# Redesigning a minibinder against FliS

How do you hold on to a surface that is both greasy and charged? This site on FliS, a flagellar secretion chaperone from Calditerricola satsumensis, sets tyrosines and leucines among acidic side chains on its helices, with a proline and an isoleucine on a neighbouring loop. A binder has to cover nonpolar surface without leaving charges stranded away from water.

The target sequence: MNPTMQQYRQQVVQTATPAQLLLMLYDGAIRFTKQAIVATKEKRIQEAHEANLRVQDIVREWMVTLDPSYPIAQNLMALYDYFLHLLIQANVKKDAAPLEELLGYLEELRDAWAQAAKQVAGQMALAEGGAKR

The starting design, a 93-residue minibinder: MKTLKEAIYEAVEETVKYLKENYDKLSKEERRVAVQFVLALSDLLLEIAKNPKLAELGIKEVEKEFKKDFKAMLKVYKFLKKEFKKVKKKVKQ

Predicted complex (target, then binder):
Amino acid sequence: MNPTMQQYRQQVVQTATPAQLLLMLYDGAIRFTKQAIVATKEKRIQEAHEANLRVQDIVREWMVTLDPSYPIAQNLMALYDYFLHLLIQANVKKDAAPLEELLGYLEELRDAWAQAAKQVAGQMALAEGGAKR
Amino acid sequence: MKTLKEAIYEAVEETVKYLKENYDKLSKEERRVAVQFVLALSDLLLEIAKNPKLAELGIKEVEKEFKKDFKAMLKVYKFLKKEFKKVKKKVKQ
């Protein structure tokens, strides 16, 4: 791993907003899921396993850091548990189909979070807009 | 009395448990229906969070007292619940 690149990533993480951090993790999970799909289909078992484990690490991070006071926290926890199930199934069966299923859910949730973040920014702008516009 | 909020939490937990226990018996489309059910329940829960009085009401009371918009969301929830029950019944057969 390039040391300069690692230092840059640490700096970006330290300055990113909570919403930006979440979207960055979703983008990472999507990239590694796509990598695991390709590696699985090309029968590159070690690469598939490693990419799968990186997605599992991200999902487990979501489960550990999830604020239990959020109204949908319990529902998200259950859904993340199902995502781990898909990752384990793909790994055990050496099958891309559970990963393709997971990819669809990750993309849907990523878009929902991005849309929610944009809507919050718009609501703050509208609330201040009487003063700034 | 079970509140709508409590019913949602239970339905999500039961649905995910069912998905995991029956993963190999379910088709991709059947699993997708179950996940869409969980997502719809989460959307409904977010609407309840916006209206604290809803958090204390049962499903029948919400249907009686609230506007067409929330009733439409409950119809989606009920529709997806029925679809998931069909999936569960099919697997048992």
């Amino acid at each position: 791993m390039n040391p300069t690149m690692q230092q840059y990533r640490q700096q970006v993480v330290q300055t990113a907003t909570p919403a930006q951090l979440l979207l960055m993790l979703y983008d990472g999970a999507i990239r590694f899921t796509k990598q695991a799909i390709v590696a699985t289909k090309e029968k590159r078992i070690q690469e598939a396993h490693e990419a799968n484990l990186r997605v599992q690490d991200i999902v487990r991070e979501w489960m550990v850091t999830l604020d239990p006071s959020y109204p949908i926290a319990q529902n998200l926890m259950a859904l993340y548990d199902y995502f781990l199930h898909l990752l384990i199934q793909a790994n055990v069966k050496k099958d891309a189909a559970p990963l393709e299923e997971l990819l669809g859910y990750l993309e849907e949730l990523r878009d929902a979070w991005a849309q929610a973040a944009k809507q919050v920014a718009g609501q703050m702008a509208l609330a201040e807009g009487g003063a700034k516009r | 009395m079970k509140t709508l909020k409590e019913a949602i939490y239970e339905a999500v937990e039961e649905t995910v448990k069912y998905l995991k226990e029956n993963y190999d018996k379910l088709s991709k489309e059947e699993r997708r229906v179950a996940v869409q059910f969980v997502l719809a329940l989460s959307d409904l829960l977010l609407e309840i969070a916006k209206n604290p009085k809803l958090a204390e009401l049962g499903i029948k009371e919400v249907e009686k007292e609230f506007k067409k918009d929330f009733k439409a969301m409950l119809k989606v929830y009920k529709f997806l619940k029925k679809e998931f029950k069909k999936v569960k019944k099919k697997v048992k057969q």

All structures and binding effects here are computed, and none is measured.

In the starting model, binder helix 1 runs from the target's Pro71 past Tyr82 to Lys93. Helix 2 returns from the target's Glu101 and Tyr105 to its Pro71–Ile72 loop. Every mutation is in the binder, and each variant is built on, and compared with, the best design so far.

## p.Val12Ala + p.Val16Ile + p.Leu19Glu + p.Asp24Glu

Against FliS, these mutations make for a far worse predicted binder. Binder residues 12 and 24 keep their partners and Ile16 adds the target's Tyr82, but the binder shifts position. Glu19 puts a carboxylate where leucine lay against that same ring, probably a poor exchange because charges are costly to pull out of water.

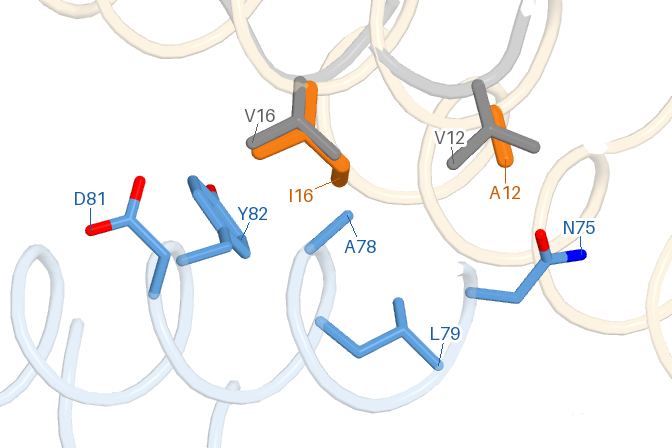
p.Val16Ile and p.Val12Ala near the target's Asn75, Ala78 and Tyr82, with old side chains gray, new ones orange and target residues blue. Throughout, dashed lines are the polar contacts of just the one model drawn; the discussion ignores those that don't recur across predictions.

## p.Tyr23Phe + p.Lys28Arg + p.Val62Pro

In predicted binding against the best design so far, the advantage goes to the variant. Phe23 keeps tyrosine's contacts with the target's Tyr82, His85, Leu86 and Gln89 and adds Pro98, perhaps because a ring without a hydroxyl settles more easily there. Arg28 meets the target's Glu100 and Glu101 and hydrogen-bonds to the Glu100 backbone, where lysine had no lasting partner.

Loop position 62 stays off the interface. No mutation can take sole credit, and all three are carried forward.

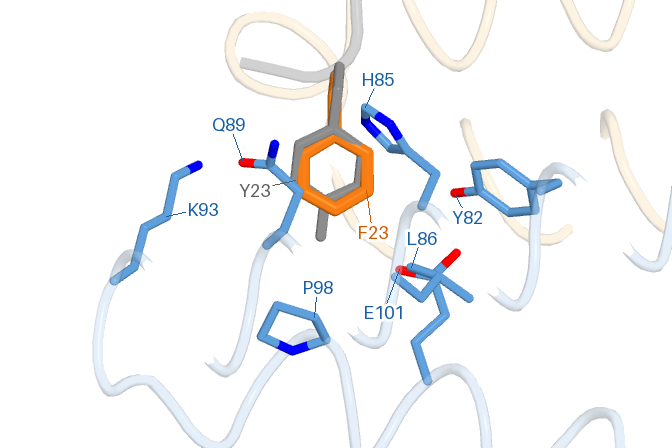
p.Tyr23Phe among the target's Tyr82, His85, Leu86, Gln89 and Pro98.

## p.Tyr9Asn + p.Val16Trp + p.Arg31Tyr + p.Leu46Tyr

If these mutations are introduced, binding is predicted to weaken sharply. No reliable complex emerges, so only the old contacts offer clues. Tyr9 hydrogen-bonded to the target's Pro71 backbone, and Arg31 formed a salt bridge with target Glu101 that tyrosine cannot replace. Large rings at 16 and 46 may also crowd the target's Ala78 and Ile72.

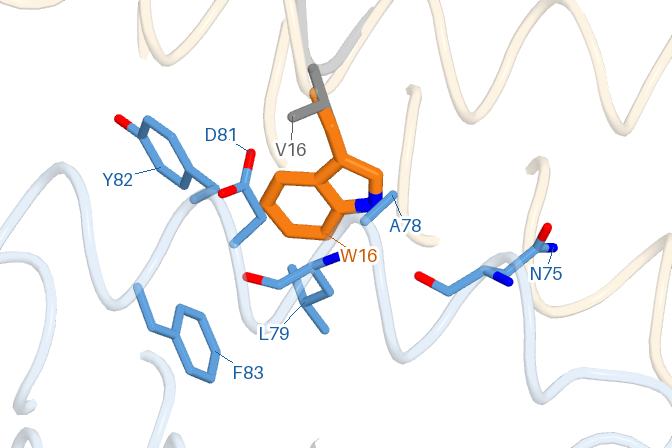
p.Val16Trp overlaid on the earlier design's placement, near the target's Ala78, Leu79 and Tyr82.

## p.Val16Leu + p.Leu41Trp + p.Leu45Ile + p.Leu46Met

What this variant does to predicted binding is reduce it greatly. Leu16 reaches beyond the target's Ala78 to Leu79 and Tyr82, while Ile45 loses target Ile72. Positions 41 and 46 keep much the same contacts. The binder also moves, suggesting that the added bulk displaces it rather than filling empty space.

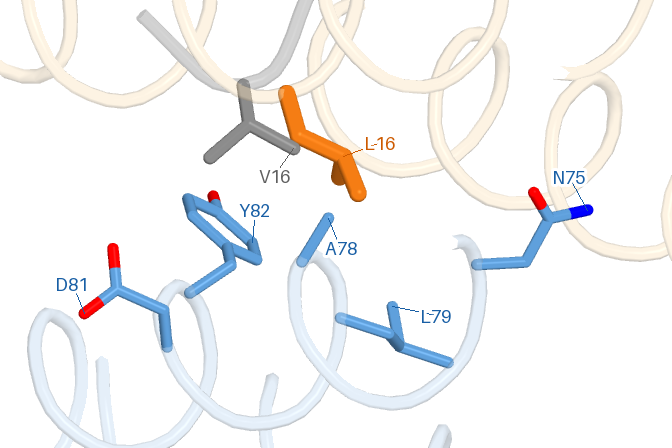
p.Val16Leu beside the target's Ala78, Leu79 and Tyr82.

## p.Phe23Met + p.Leu45Met + p.Ala49Thr

This combination makes for a much poorer binder in the model. Met23 still touches the target's Leu86, Gln89 and Pro98 but gives up Tyr82 and His85, plausibly because a flexible chain lacks a flat face to offer those rings. Met45 and Thr49 retain the existing contacts with the target loop.

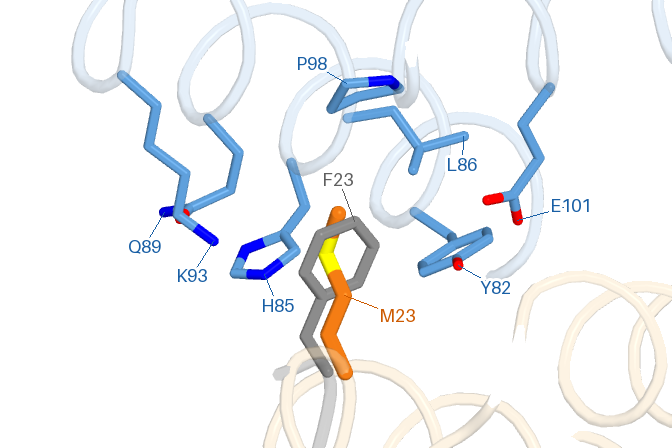
p.Phe23Met among the target's Tyr82, His85, Leu86 and Pro98.

## p.Glu13Leu + p.Phe23Glu + p.Arg32Phe + p.Leu39His

The predicted advantage lies with the best design so far, by a wide margin. The variant cannot be placed with confidence. It trades the Phe23 ring for a charge, removes Arg32's salt bridge to target Glu108, and puts polar histidine where Leu39 met target Leu109. Any of these could matter, whereas Glu13 only grazed the target.

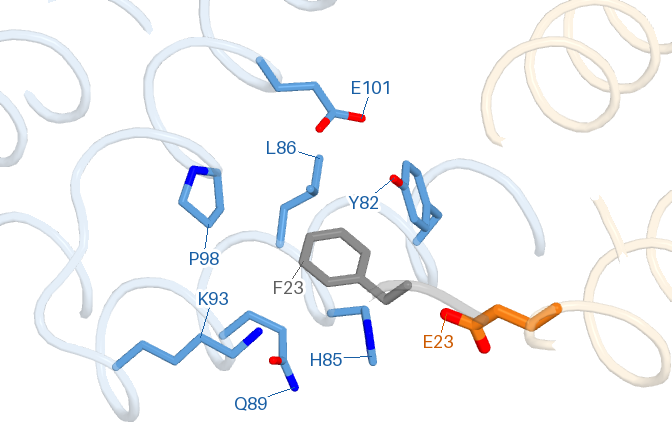
p.Phe23Glu superimposed on the earlier complex, with the target's Tyr82, Leu86 and Glu101.

## p.Val16Leu + p.Phe23Asn + p.Leu39Phe

With these mutations, binding is expected to fall steeply, and the bound arrangement is uncertain. Small, polar asparagine is unlikely to cover the target's Tyr82 and Leu86 as Phe23 did. The other mutations enlarge side chains that already reached the target's Ala78 and Leu109.

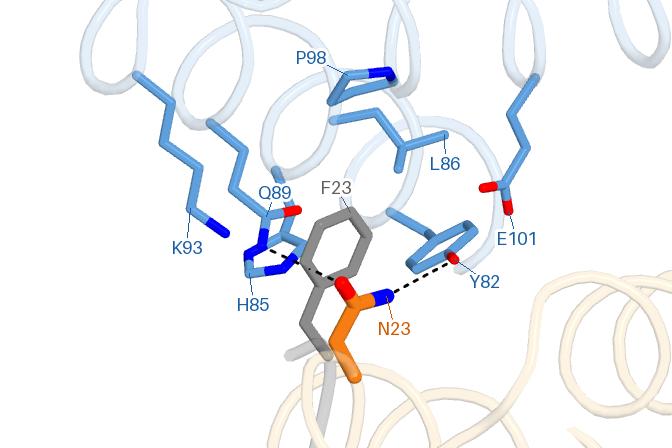
p.Phe23Asn with the target's Tyr82, His85 and Leu86.

## p.Lys20Glu + p.Arg32Ala + p.Leu45Asn

The computed effect on binding is a large reduction, with no dependable structure to inspect. Lys20 and Arg32 paired with the target's Asp81 and Glu108, so reversing one charge and deleting the other probably suits this acidic surface badly. Asn45 also replaces a nonpolar partner of the target's Pro71 and Ile72.

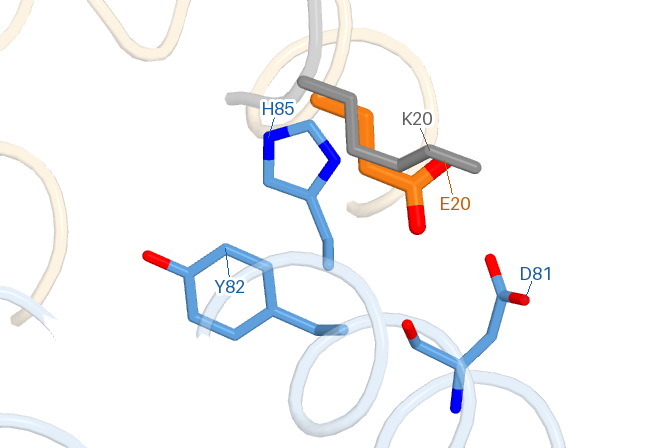
p.Lys20Glu with the target's Asp81, Tyr82 and His85.

## p.Glu13Asn + p.Leu19Gly + p.Asp24Met + p.Gln36Ile

These mutations yield a far weaker predicted binder, whose position on FliS is unresolved. Glycine removes the Leu19 side chain that rested on target Tyr82 and may loosen helix 1. Methionine cannot reproduce Asp24's salt bridge to target Lys93. Binder residues 13 and 36 have little contact to lose in the best design so far.

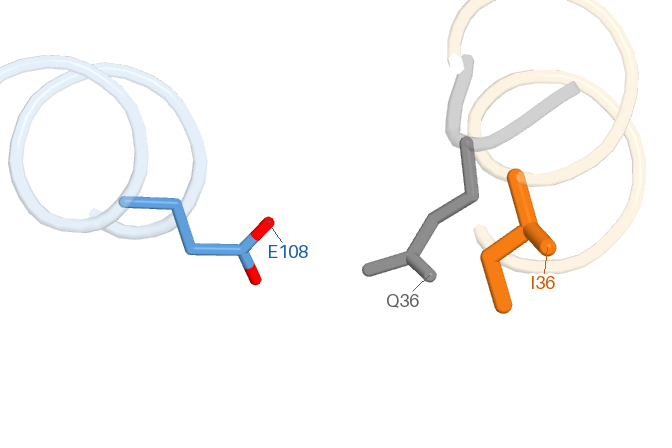
p.Gln36Ile laid over the earlier design's placement, near the target's Glu108.

## p.Glu13Gln + p.Arg32His + p.Ser42Asn + p.Leu45Val

On predicted binding, the best design so far beats this variant. Asn42 preserves the hydrogen bond to target Asn75, Val45 still meets the target loop, and position 13 loses only marginal contact. The clearest change is His32, which merely brushes the target's Tyr105 and forms no salt bridge to Glu108. Histidine probably lacks the reach and charge that arginine supplied.

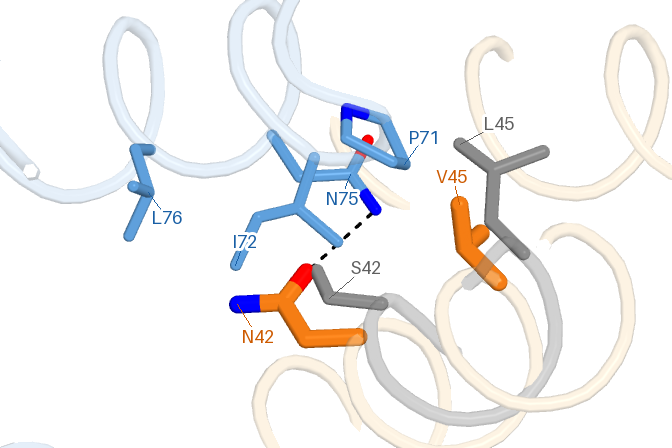
p.Leu45Val and p.Ser42Asn beside the target's Pro71, Ile72 and Asn75.

## p.Lys20Tyr + p.Val35Gly + p.Gln36Glu + p.Leu45Phe

Introduce this set and modelled binding weakens drastically, leaving no trustworthy complex. Tyr20 lacks the charge that paired with target Asp81, and Gly35 has no side chain to lay against the target's Tyr82 and Tyr105. Glu36 might also repel target Glu108, and Phe45 might crowd the target loop.

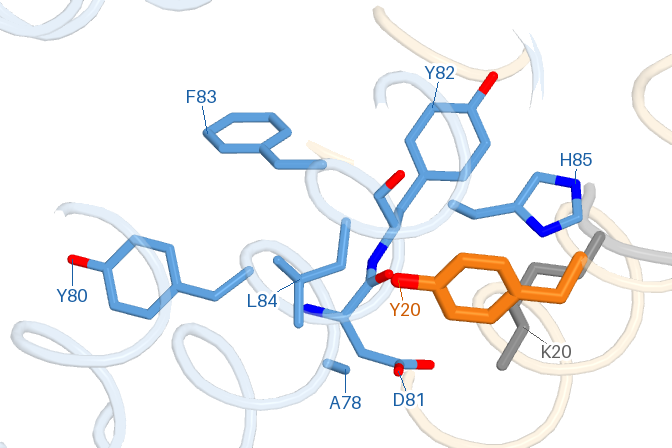
p.Lys20Tyr overlaid on the earlier complex, near the target's Asp81, Tyr82 and His85.

## p.Tyr18Phe + p.Glu47Leu + p.Ala49Ser + p.Pro52Glu

What this variant does to predicted binding is improve it. Ser49 touches target Pro71 as alanine did, and the other positions make no persistent target contact before or after, so the contacts do not explain the gain. Removing a proline from helix 2 might steady the fold, though nothing isolates that effect. All four mutations are carried forward.

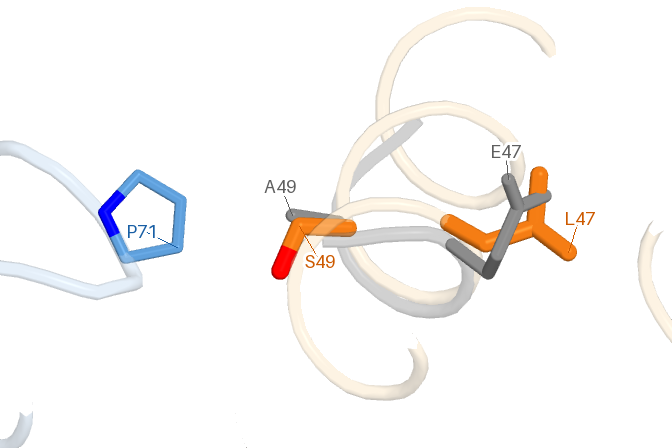
p.Ala49Ser and p.Glu47Leu with the target's Pro71.

## p.Leu26Ile + p.Ala34Gly + p.Asn51Leu + p.Met73Lys

Against FliS, these mutations make for a better predicted binder. None of the old or new residues consistently touches the target. Elsewhere, binder Lys20 gains contact with target Tyr82, while binder Tyr9 loses it with target Asn75. A subtle adjustment of the fold is possible, but the cause is unclear. This set is also kept.

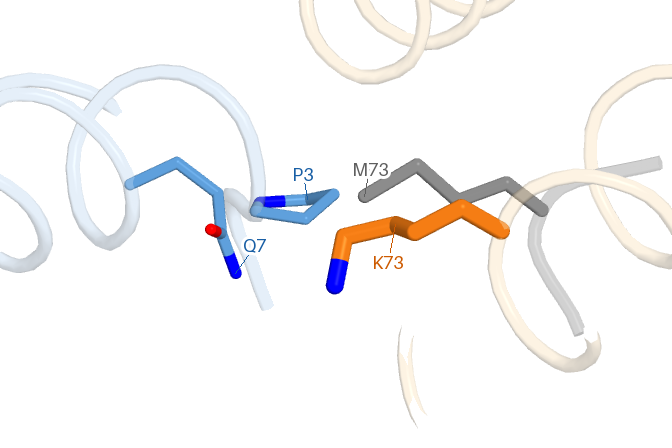
p.Met73Lys with the target's Pro3 and Gln7.

## p.Tyr9Arg + p.Arg28Lys + p.Leu45Ala + p.Lys73Phe

The best design so far holds a large predicted advantage over this variant. Arg9 and Lys28 stay against the target's Gln74 and Glu101, but the hydrogen bonds to its backbone at Pro71 and Glu100 disappear. Ala45 only skims the target's Ile72 and Asn75, and position 73 remains off the interface. Loosening both ends of the site at once may explain the drop.

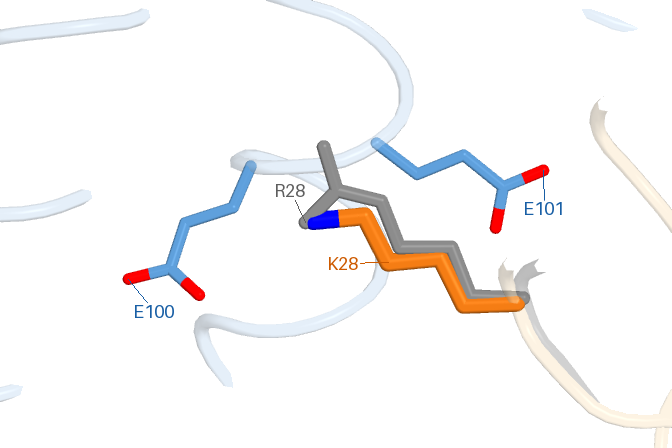
p.Arg28Lys beside the target's Glu100 and Glu101.

## p.Val35Leu + p.Ser49Tyr + p.Asp69Ser

If these mutations go in, binding is predicted to weaken. Leu35 adds the target's Leu79 to Tyr82 and Tyr105, Tyr49 stays on target Pro71, and position 69 has no regular target partner. However, binder Gln36 loses its hydrogen bond to target Glu108, and target Pro71 exchanges binder Leu45 for Leu46. The larger side chains seem to rearrange the interface without improving its fit.

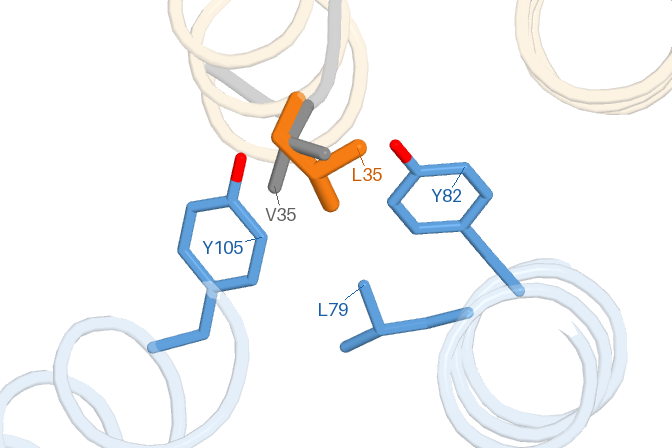
p.Val35Leu among the target's Leu79, Tyr82 and Tyr105.

## p.Ile8Tyr + p.Arg28Glu + p.Leu45Ile + p.Leu46Asn

This variant does essentially nothing to predicted binding and is not kept. Glu28 loses the hydrogen bond to the target's Glu100 backbone, binder Arg32 loses its salt bridge, and Tyr8 drops a faint contact with target Asn75. Ile45 and Asn46 maintain their contacts with the target loop, where binder Tyr9 and Ser42 gain new ones. Those gains may offset the losses, even with Glu28 sitting against the like-charged target Glu101.

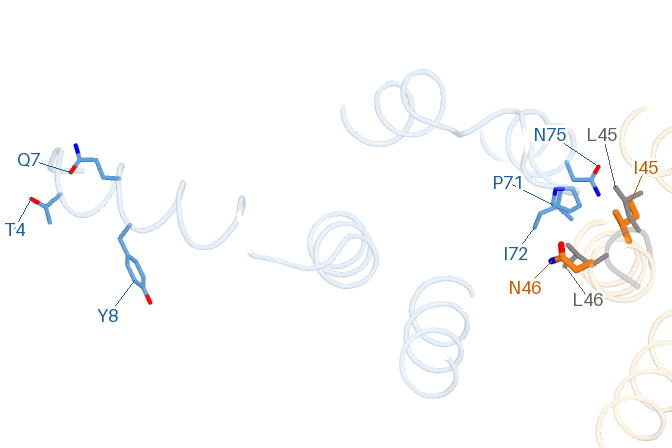
p.Leu45Ile and p.Leu46Asn near the target's Pro71, Ile72 and Asn75.

## p.Glu13Arg + p.Phe23His + p.Glu61Arg

Together, these mutations make for a worse binder in the model. His23 holds the target's Tyr82, His85 and Leu86 but misses Gln89 and Pro98, as might be expected of a smaller, more polar ring. Arg13 remains peripheral, and position 61 stays clear of the target.

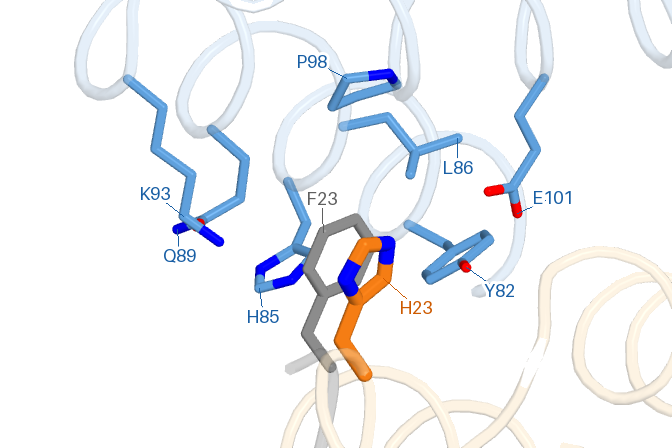
p.Phe23His among the target's Tyr82, His85, Leu86, Gln89 and Pro98.

## p.Phe23Trp + p.Leu41Gln + p.Leu46Ile + p.Ser49Ala

Predicted binding strongly favors the best design so far over this variant. Trp23 gains a hydrogen bond to the target's Glu101 but leaves His85 and Gln89, suggesting that the larger ring has to sit differently. The other mutated positions keep their partners, although binder Leu45 slips off target Pro71.

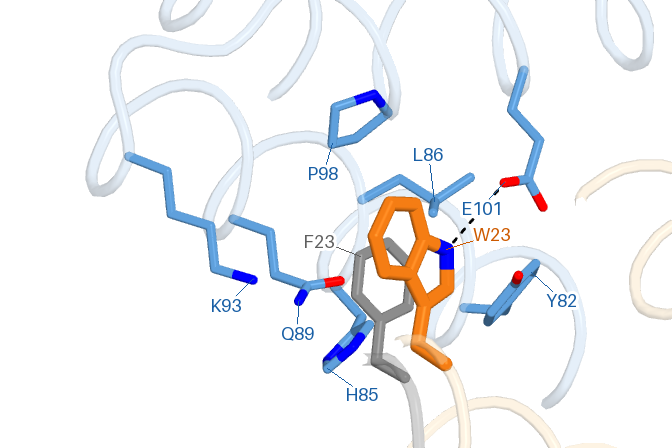
p.Phe23Trp with the target's Tyr82, His85, Gln89 and Glu101.

## The final design

The overall best combines p.Tyr23Phe + p.Lys28Arg + p.Val62Pro with p.Tyr18Phe + p.Glu47Leu + p.Ala49Ser + p.Pro52Glu and p.Leu26Ile + p.Ala34Gly + p.Asn51Leu + p.Met73Lys. It is predicted to bind far better than the starting design, and its interface is modelled with confidence.

Its sequence: MKTLKEAIYEAVEETVKFLKENFDKISREERRVGVQFVLALSDLLLLISKLEKLAELGIKEPEKEFKKDFKAKLKVYKFLKKEFKKVKKKVKQ

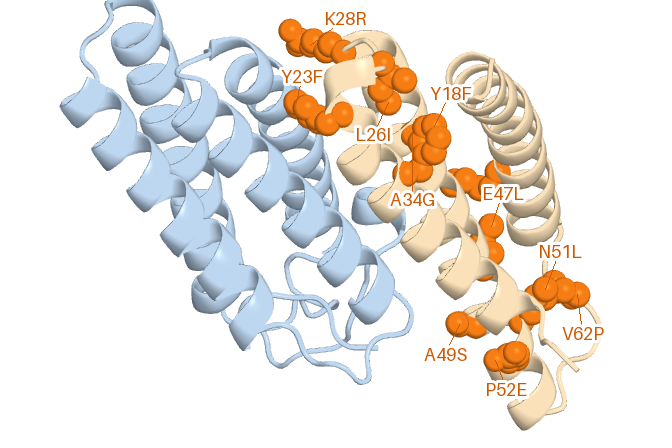
The final complex, with the target pale blue, the binder pale orange and side chains that differ from the start as orange spheres.

## What FliS wants from a binder

Because the mutations always come in groups, these preferences are inferences. The predictions favor phenylalanine at binder position 23, spanning the target's Tyr82, His85, Leu86, Gln89 and Pro98. Variants carrying methionine, histidine, tryptophan, asparagine or glutamate there all fare worse. Along the helices, they favor modest nonpolar side chains: Val16 against target Ala78, Leu19 against target Tyr82, and Val35 against target Tyr82 and Tyr105.

Around that core, the favored designs pair opposite charges. Binder Lys20, Arg31 and Arg32 meet the target's Asp81, Glu101 and Glu108, and binder Asp24 meets target Lys93. Binder Tyr9, Arg28, Gln36 and Ser42 add hydrogen bonds, though Arg28 is replaceable in one combination. Against the target's Pro71–Ile72 loop, the predictions favor leucine at binder position 45, with isoleucine tolerated in one setting.

They disfavor extra bulk at binder position 16, glycine in place of contacting side chains, and removal of the positive charges at 20, 31 and 32. They also reward some changes outside the interface, so the rest of the binder is worth exploring while these contacts stay intact.